# Annotated walk-through: a nanobody against a DUF4142 domain protein

The target is a DUF4142 domain-containing protein from the bacterium *Pseudohongiella acticola*, and the sequence shown may be one domain of it. The binder is a nanobody, a single antibody domain that makes contact mainly through three loops, CDR1 to CDR3. Every structure and every binding outcome here is computed; none is measured.

Target sequence: MEDDDMSKDTIDAKDFVEKASAKGIAEIETARMALEEGGPSVVAFARMMIADHTEANDELKAIARRANLEIADDATLMDQAKAMILSVRSGESFDEAYIKNQINAHEQTTNLFERASHSEIPEISAFARQKLPKLHEHLHMANELKARQDASSAH

Starting binder sequence: QVQLQESGGGLVQPGGSLRLSCAASGFTFIIPIMGWFRQAPGKEREFVAASIRSDGSTNYADSVKGRFTISTDNAKNTVYLQMNSLNSGDTAVYYCAALAKPAGSSFLSGGRIYWGQGTQVTVSS

Here is the predicted structure of the unmutated complex.
Amino acid sequence: MEDDDMSKDTIDAKDFVEKASAKGIAEIETARMALEEGGPSVVAFARMMIADHTEANDELKAIARRANLEIADDATLMDQAKAMILSVRSGESFDEAYIKNQINAHEQTTNLFERASHSEIPEISAFARQKLPKLHEHLHMANELKARQDASSAH
Amino acid sequence: QVQLQESGGGLVQPGGSLRLSCAASGFTFIIPIMGWFRQAPGKEREFVAASIRSDGSTNYADSVKGRFTISTDNAKNTVYLQMNSLNSGDTAVYYCAALAKPAGSSFLSGGRIYWGQGTQVTVSS
């Protein structure tokens, strides 16, 4: 769980690289689960999550290498637990839980990248600013999917 | 055989307190995460709290923050849930959970949740 401090200048480069890479791993692993369990619109969203977060993590790895910083080896244990909890669901229950998970995860990741966009390390701030529009697009799409799910459940 | 045994549930008045316990036995490896889930009638099982063994860090559902405290006794492989300021929304069956990944397994393919039998908590006046 990320610190919920709304300060725009409180994250250092080492902390950002570790947290961002761990969150990207969690996104990719959870999206692979959605490819197997989700309905058509969730599968389409999950494919995008795998593609975009893999690209972002590969770019982050290159930045970390140049800055002699370490990326995370895996998702945090808590994010691993959340994914395992998600995996016991199926059908529409899985779809609803996955999209809710994605909204929460992208709110956290957007906050993390907003803070990094003010980094005094140019490569970090440029990377964060470059990825923020796509993260906002992901969050928008997840909210649209949730609205459709809520409308279908209401009958 | 792997077992999780909950205790401490019961009937309590609004504003009251209960302490749940869960003892784990039969595991041949260290359990990295233990936690609590709950299920109210007609609802899906929901996360309540978890504790990470290696560093003692905790996480709580928003609905219980500030009222519930998870703790552990690693020597006894036991996790506790102290529940204070209980209200009717806390009425549920509470399940102990052990989240584990056997050696040599990937996170997604080898991870497993082991569940206890559950203990009923009922908050009513």

Residues are numbered sequentially along each chain. I33E means that Ile33 of the binder becomes Glu.

The site is mostly helical. One target helix supplies a greasy strip: Leu77, Met78, Ala81, Met84, Ile85 and Val88, with polar Gln80 among them. Around it lie charged and polar residues: Glu29, Asp74, Arg89, Ser93 and Lys100.

In the starting design, binder Ile33 (CDR1) and Ile52 (CDR2) pack on target Leu77, and Asn59 (CDR2) packs on Met78. From CDR3, Leu99, Phe107 and Ile113 cover Met84, with Phe107 also on Gln80 and Ile113 also on Ile85, while Leu108 sits against Glu29. In the framework, Phe37 packs on Ile85, and Glu44 pairs with Arg89 and hydrogen-bonds to Ser93.

The "reference" is the best design so far. Each candidate is built from it and compared with it.

1. The candidate carries I33E in CDR1. Relative to the reference, I33E makes the predicted interaction with the target weaker, so the reference stays. Ile33 packs on target Leu77. With Glu33 the model settles on no reliable pose, so there are no new contacts to read. A likely reason is that a charged side chain is a poor partner for greasy Leu77.

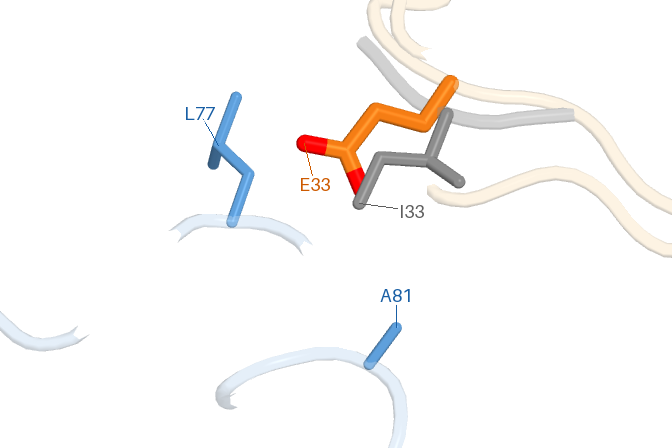
Close-up of I33E, laid onto the earlier design's pose, with the old side chain gray, the new one orange and target residues Leu77 and Ala81 blue. In every panel, a dashed line is a polar contact in that particular model; the discussion ignores those that don't recur across predictions.

2. Replacements: N59H + G111D, in CDR2 and CDR3. Predicted binding: weakened relative to the reference, which stays. Asn59 packs on target Met78, and Gly111 only grazes Met84. Again the model gives no trustworthy pose. An acidic Asp111 near greasy Met84 may be unfavorable, but the two replacements came together and neither can be blamed alone.

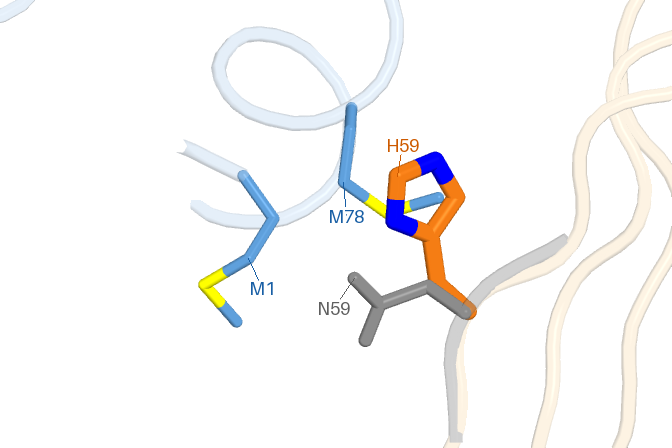
Close-up of N59H, laid onto the earlier design's pose, with target residues Met1 and Met78.

3. The candidate carries L108F in CDR3. The effect of L108F on predicted target engagement is a large improvement over the reference, and this candidate becomes the new reference. Leu108 packs on target Glu29; Phe108 keeps that contact and adds Ala83. Nearby, Ser106 now hydrogen-bonds to Asp74, the backbone of Phe107 to Gln80, and Trp115 packs on Val88. The larger aromatic side chain probably covers more of the target's surface.

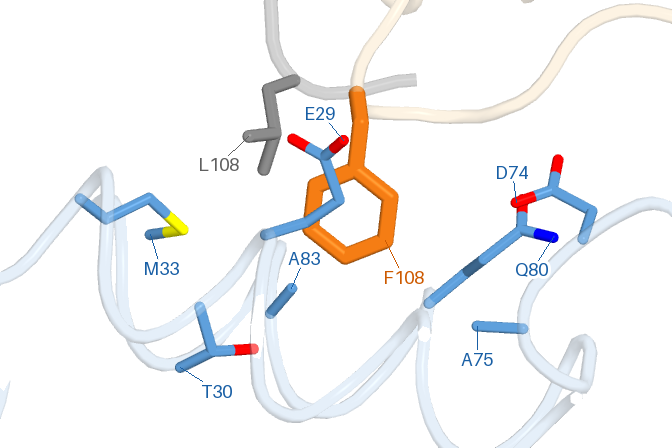
Close-up of L108F, with target residues Glu29, Thr30, Met33, Asp74, Ala75, Gln80 and Ala83.

4. The candidate carries S106R + F108I, both in CDR3. Relative to the reference, the pair makes the predicted interaction with the target weaker, and the reference stays. Ser106 gives up its hydrogen bond to target Asp74; Arg106 packs on Ile25 and Asp74 and hydrogen-bonds to the backbone of Asp73. Ile108 keeps Glu29 but loses Ala83. Phe107 loses its packing on Met84, and its backbone hydrogen bond moves from Gln80 to Asp74. The smaller, non-aromatic Ile108 may cover less surface, though the pair does not separate the two effects.

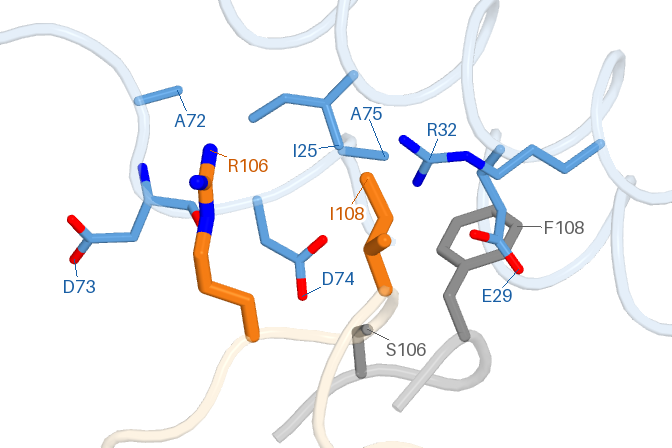
Close-up of F108I + S106R, with target residues Ile25, Glu29, Arg32, Ala72, Asp73, Asp74 and Ala75.

5. Replacements: L99F + F107I + S109R, all in CDR3. Predicted binding: improved relative to the reference, so all three are carried forward. Leu99 packs on target Met84 alone, whereas Phe99 reaches Ala81, Met84 and Ile85. Ile107 keeps the backbone hydrogen bond to Gln80 and packs on Gln80 and Met84, but gives up Ala83 and Ser87. Position 109 has no lasting contact before or after. The broader greasy contact of Phe99 may help, but the credit cannot be divided among the three.

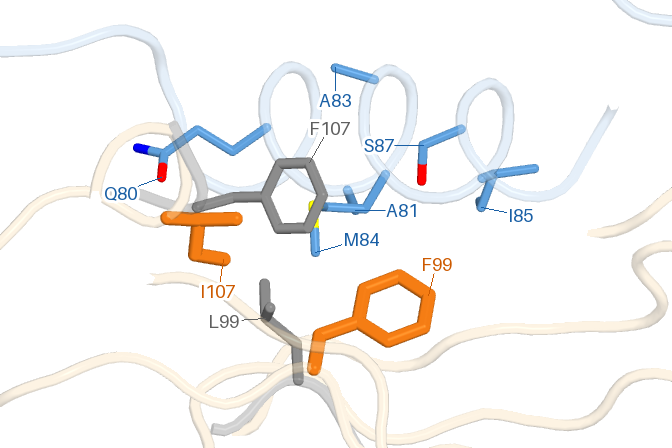
Close-up of F107I + L99F, with target residues Gln80, Ala81, Ala83, Met84, Ile85 and Ser87.

6. The candidate carries T58F in CDR2 and F108V in CDR3. The effect of T58F + F108V on predicted target engagement is a large reduction relative to the reference, which stays. Phe108 packs on target Glu29, Ala75, Gln80 and Ala83; Val108 holds none of them. Position 58 loses its slight touch on Met78. The whole pose shifts, and the hydrogen bonds to Asp74 and Gln80 disappear, as does the packing of Phe99 on Ile85. Val is much smaller than Phe, which may leave this patch uncovered, but the candidate does not test F108V alone.

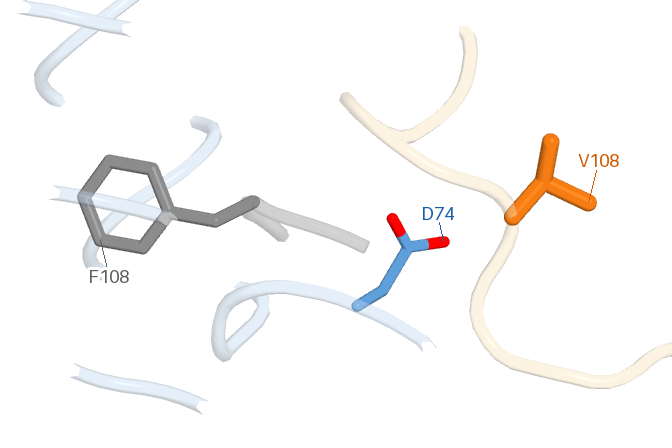
Close-up of F108V, with the old binder laid onto the new pose and target residue Asp74 drawn.

7. The candidate carries S54A in CDR2. Relative to the reference, S54A makes the predicted interaction with the target weaker, and the reference stays. Ser54 merely brushes target Leu77, and Ala54 has no lasting contact. So small a change does not really explain the result.

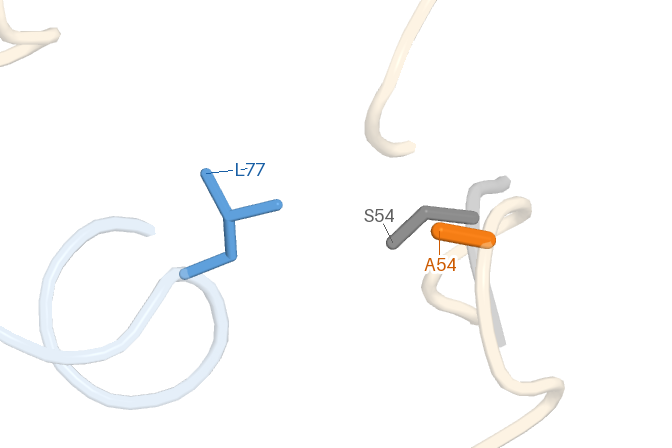
Close-up of S54A, with target residue Leu77.

8. Replacements: S57L + I107F, in CDR2 and CDR3. Predicted binding: improved relative to the reference, so both are carried forward. Position 107 returns to the Phe of the starting design, now beside Phe99 and Phe108. Ile107 packs on target Gln80 and Met84; Phe107 keeps both, adds Leu77 and retains the backbone hydrogen bond to Gln80. Leu57, like Ser57, only skims Met78, and Pro32 loses its contact with Leu77. The wider reach of an aromatic ring at 107 is a plausible reason, but S57L is not tested separately.

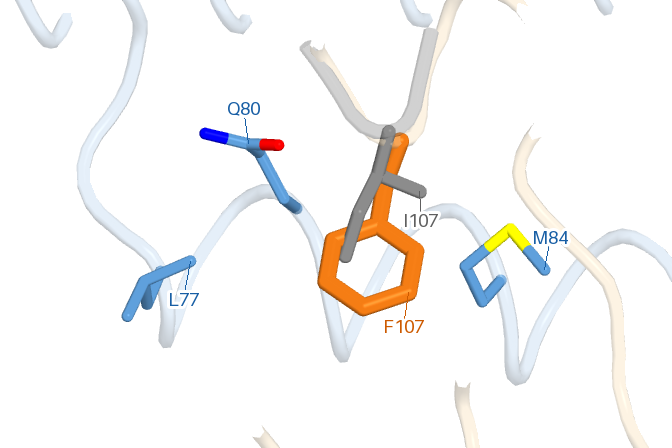
Close-up of I107F, with target residues Leu77, Gln80 and Met84.

9. The candidate carries I52Y in CDR2 and R109K in CDR3. The effect of I52Y + R109K on predicted target engagement is a large reduction relative to the reference, which stays. Ile52 packs on target Leu77 and Met78; Tyr52 trades Leu77 for Ala81. Arg109, which forms a salt bridge with Glu29 in this reference, becomes a Lys with no lasting contact. Asn59 also leaves Met78, and Phe99 leaves Ala81. Losing the charge pairing may contribute, even though Lys is also positive; the share of each replacement is unknown.

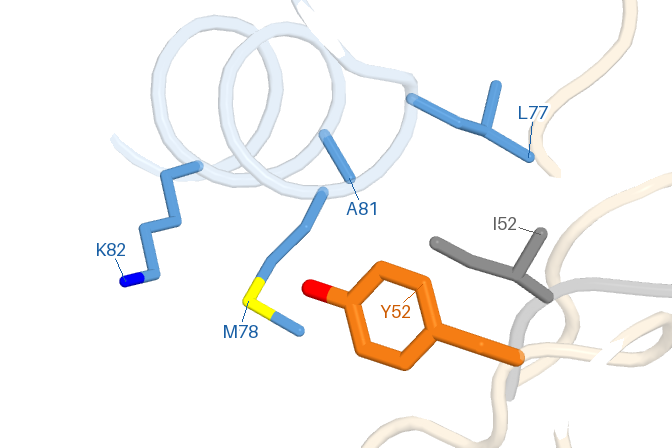
Close-up of I52Y, with target residues Leu77, Met78, Ala81 and Lys82.

10. The candidate carries T58S in CDR2 and G111K in CDR3. Relative to the reference, the pair makes the predicted interaction with the target much weaker, and the reference stays. Both original residues touch the target only lightly, Thr58 at Met78 and Gly111 at Met84, and neither new one makes steady contact. The larger losses are elsewhere: Asn59 on Met78, the Asp62 salt bridge with Lys100, and Phe99 on Ala81. A long, charged Lys111 may fit poorly near greasy Met84, but the pair leaves this open.

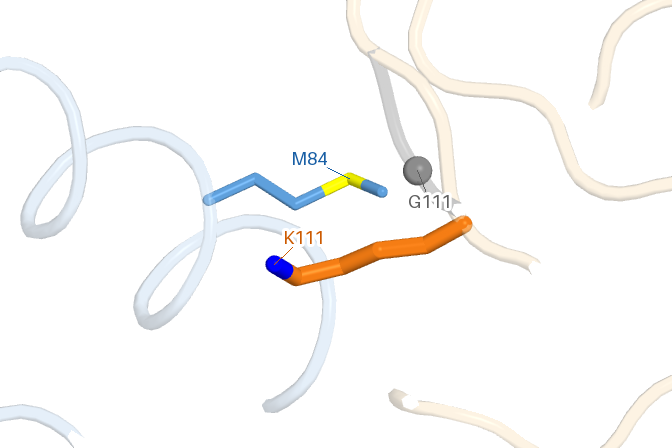
Close-up of G111K, with target residue Met84.

11. Replacements: R53K + F99L + R109F, one in CDR2 and two in CDR3. Predicted binding: greatly weakened relative to the reference, which stays. Phe99 packs on target Ala81, Met84 and Ile85, while Leu99 just skims Gln80 and Met84. Phe109 packs on Ile25, Glu29 and Asp74 but cannot form the salt bridge that Arg109 makes with Glu29. Position 53 has no steady contact either way. Less greasy cover and a lost charge pairing are both plausible causes, and they cannot be separated.

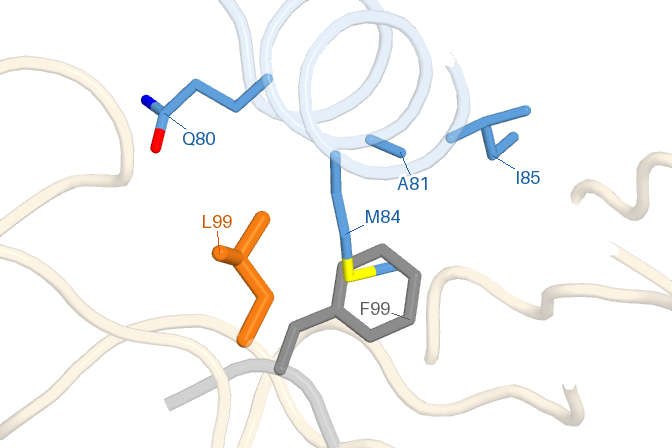
Close-up of F99L, with target residues Gln80, Ala81, Met84 and Ile85.

12. The candidate carries S106G in CDR3. The effect of S106G on predicted target engagement is a large reduction relative to the reference, which stays. Ser106 hydrogen-bonds to target Asp74; Gly106 has only a faint touch there. The backbone hydrogen bond of Phe107 switches from Gln80 to Asp74, and packing by Asn59 on Met78 and Phe99 on Ala81 is lost. Gly has no side chain to replace the polar group of Ser, which probably matters here.

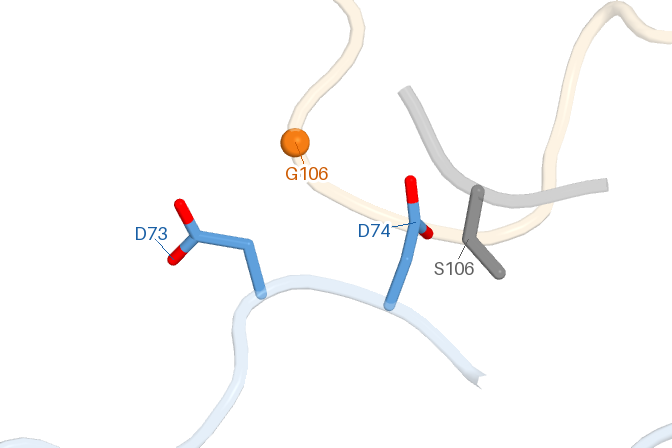
Close-up of S106G, with the old binder laid onto the new pose and target residues Asp73 and Asp74 drawn.

13. The candidate carries S106H at the same position. Relative to the reference, S106H makes the predicted interaction with the target much weaker, and the reference stays. His106 packs on target Asp74 but does not keep the hydrogen bond. The backbone bond from Phe107 to Gln80 and the packing of Phe99 on Ala81 also go. His is polar too, so its greater bulk may be what suits this spot poorly.

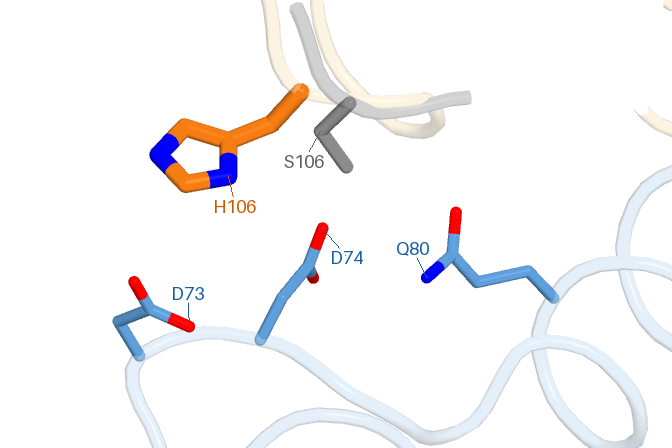
Close-up of S106H, with target residues Asp73, Asp74 and Gln80.

14. Replacements: N59H + F99N + F108L, in CDR2 and CDR3. Predicted binding: greatly weakened relative to the reference, which stays. His59 loses target Met78. Asn99 exchanges its packing on Ala81, Met84 and Ile85 for a hydrogen bond to Gln80, and Leu108 makes no steady contact. The pose shifts, so some new contacts appear, such as Ile33 on Gln80. Putting polar Asn against a greasy surface is a likely cost, but three replacements share the result.

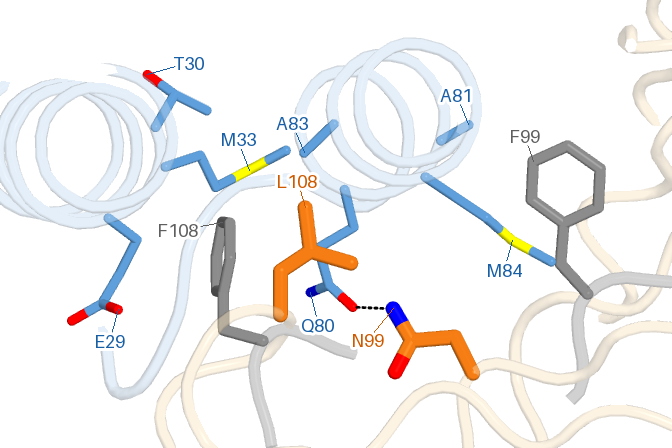
Close-up of F108L + F99N, with target residues Glu29, Thr30, Met33, Gln80, Ala81, Ala83 and Met84.

15. The candidate carries R112Q in CDR3. The effect of R112Q on predicted target engagement is comparable to the reference, which stays. Both Arg112 and Gln112 only brush target Met84. The positive charge has no partner among the contacts, which may be why removing it matters little.

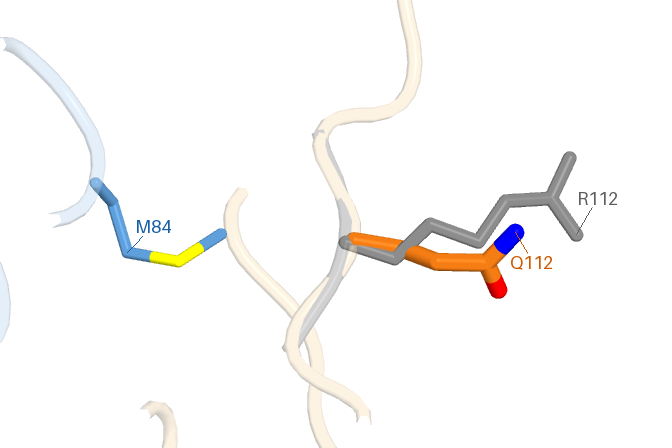
Close-up of R112Q, with target residue Met84.

16. The candidate carries L57V in CDR2 and S106R in CDR3. Relative to the reference, the pair makes the predicted interaction with the target much weaker, and the reference stays. Val57 still grazes target Met78, as Leu57 does. Arg106 swaps the hydrogen bond to Asp74 for one to the backbone of Asp73. Phe99 leaves Ala81, Phe107 leaves Leu77 and Phe108 leaves Ala75. The bulk of Arg106 may disturb its neighbors, though L57V is not ruled out.

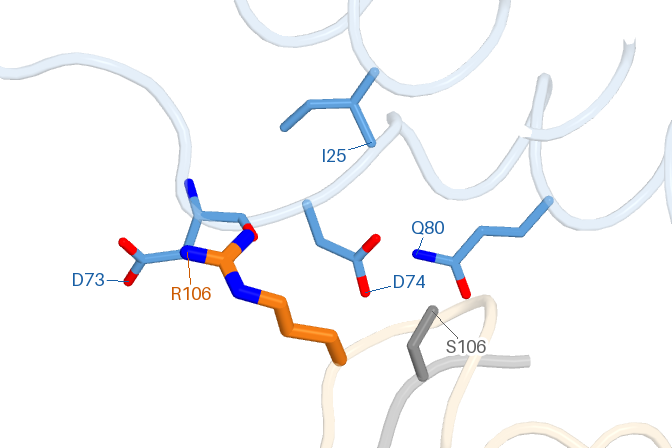
Close-up of S106R, with target residues Ile25, Asp73, Asp74 and Gln80.

17. Replacement: N59S, in CDR2. Predicted binding: essentially unchanged relative to the reference, which stays. Asn59 and Ser59 both pack on target Met78. Both are small and polar, which fits the similar result.

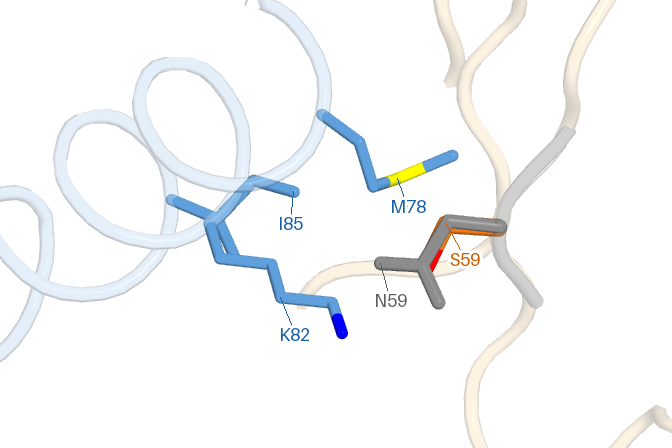
Close-up of N59S, with target residues Met78, Lys82 and Ile85.

18. The candidate carries T58F in CDR2, this time alone. The effect of T58F on predicted target engagement is comparable to the reference, which stays. Phe58 touches target Met78 as lightly as Thr58 does. Ile52 gains Ala81 while Phe99 loses it, so the contacts roughly balance.

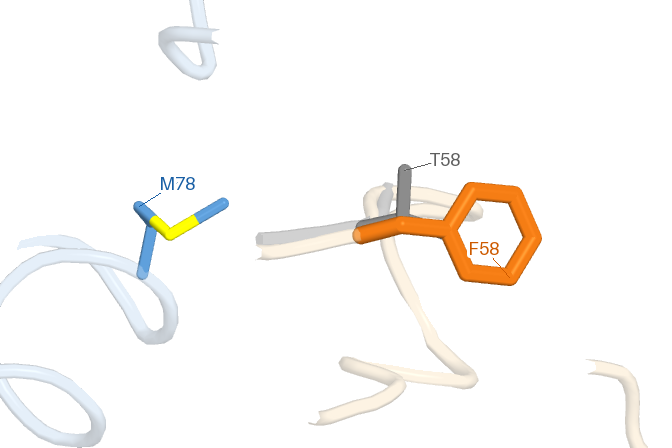
Close-up of T58F, with target residue Met78.

The overall best is therefore the candidate carrying S57L + I107F. It differs from the starting design by S57L, L99F, L108F and S109R, and is predicted to bind far better.

Final binder sequence: QVQLQESGGGLVQPGGSLRLSCAASGFTFIIPIMGWFRQAPGKEREFVAASIRSDGLTNYADSVKGRFTISTDNAKNTVYLQMNSLNSGDTAVYYCAAFAKPAGSSFFRGGRIYWGQGTQVTVSS

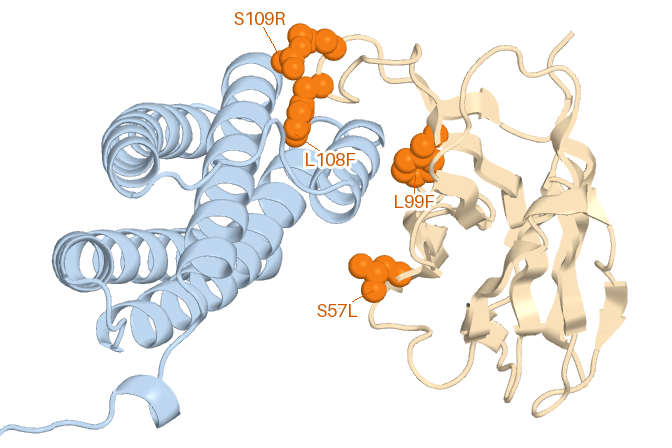
The whole final complex, with the target pale blue, the binder pale orange and the side chains that differ from the start shown as orange spheres.

## What this target wants from a binder

The predictions favor a broad greasy face against the target's Leu77 to Val88 helix, edged by a few well-placed polar contacts.

Position 108 gives the clearest lesson. Phe there is far better than Leu when tested alone, and Ile, Val and Leu all appear in losing combinations. Phe is also favored at 99 and 107, where it covers Ala81, Met84 and Ile85, and Leu77, Gln80 and Met84, respectively. That evidence comes only from combined replacements, and Ile107 was once part of an improvement.

Position 106 wants a small polar side chain: Ser bonds to Asp74, while Gly and His each fail alone and Arg fails in company. Arg109 is worth keeping for its salt bridge with Glu29, with less certainty. At 33 and 52, the predictions favor greasy Ile; a charge at 33 is harmful, while the case against Tyr52 is shared with another replacement.

Some positions are more forgiving. Ser59, Phe58 and Gln112 change little, although His59 appears only in losing combinations. Ser54 is best kept, for reasons the contacts do not show. At 111, both charged replacements sit in losing pairs, so Gly is the cautious choice. Framework residues Phe37, Glu44, Phe47, Asp62 and Trp115 also touch the target in the final model, but none was varied, so their importance remains untested.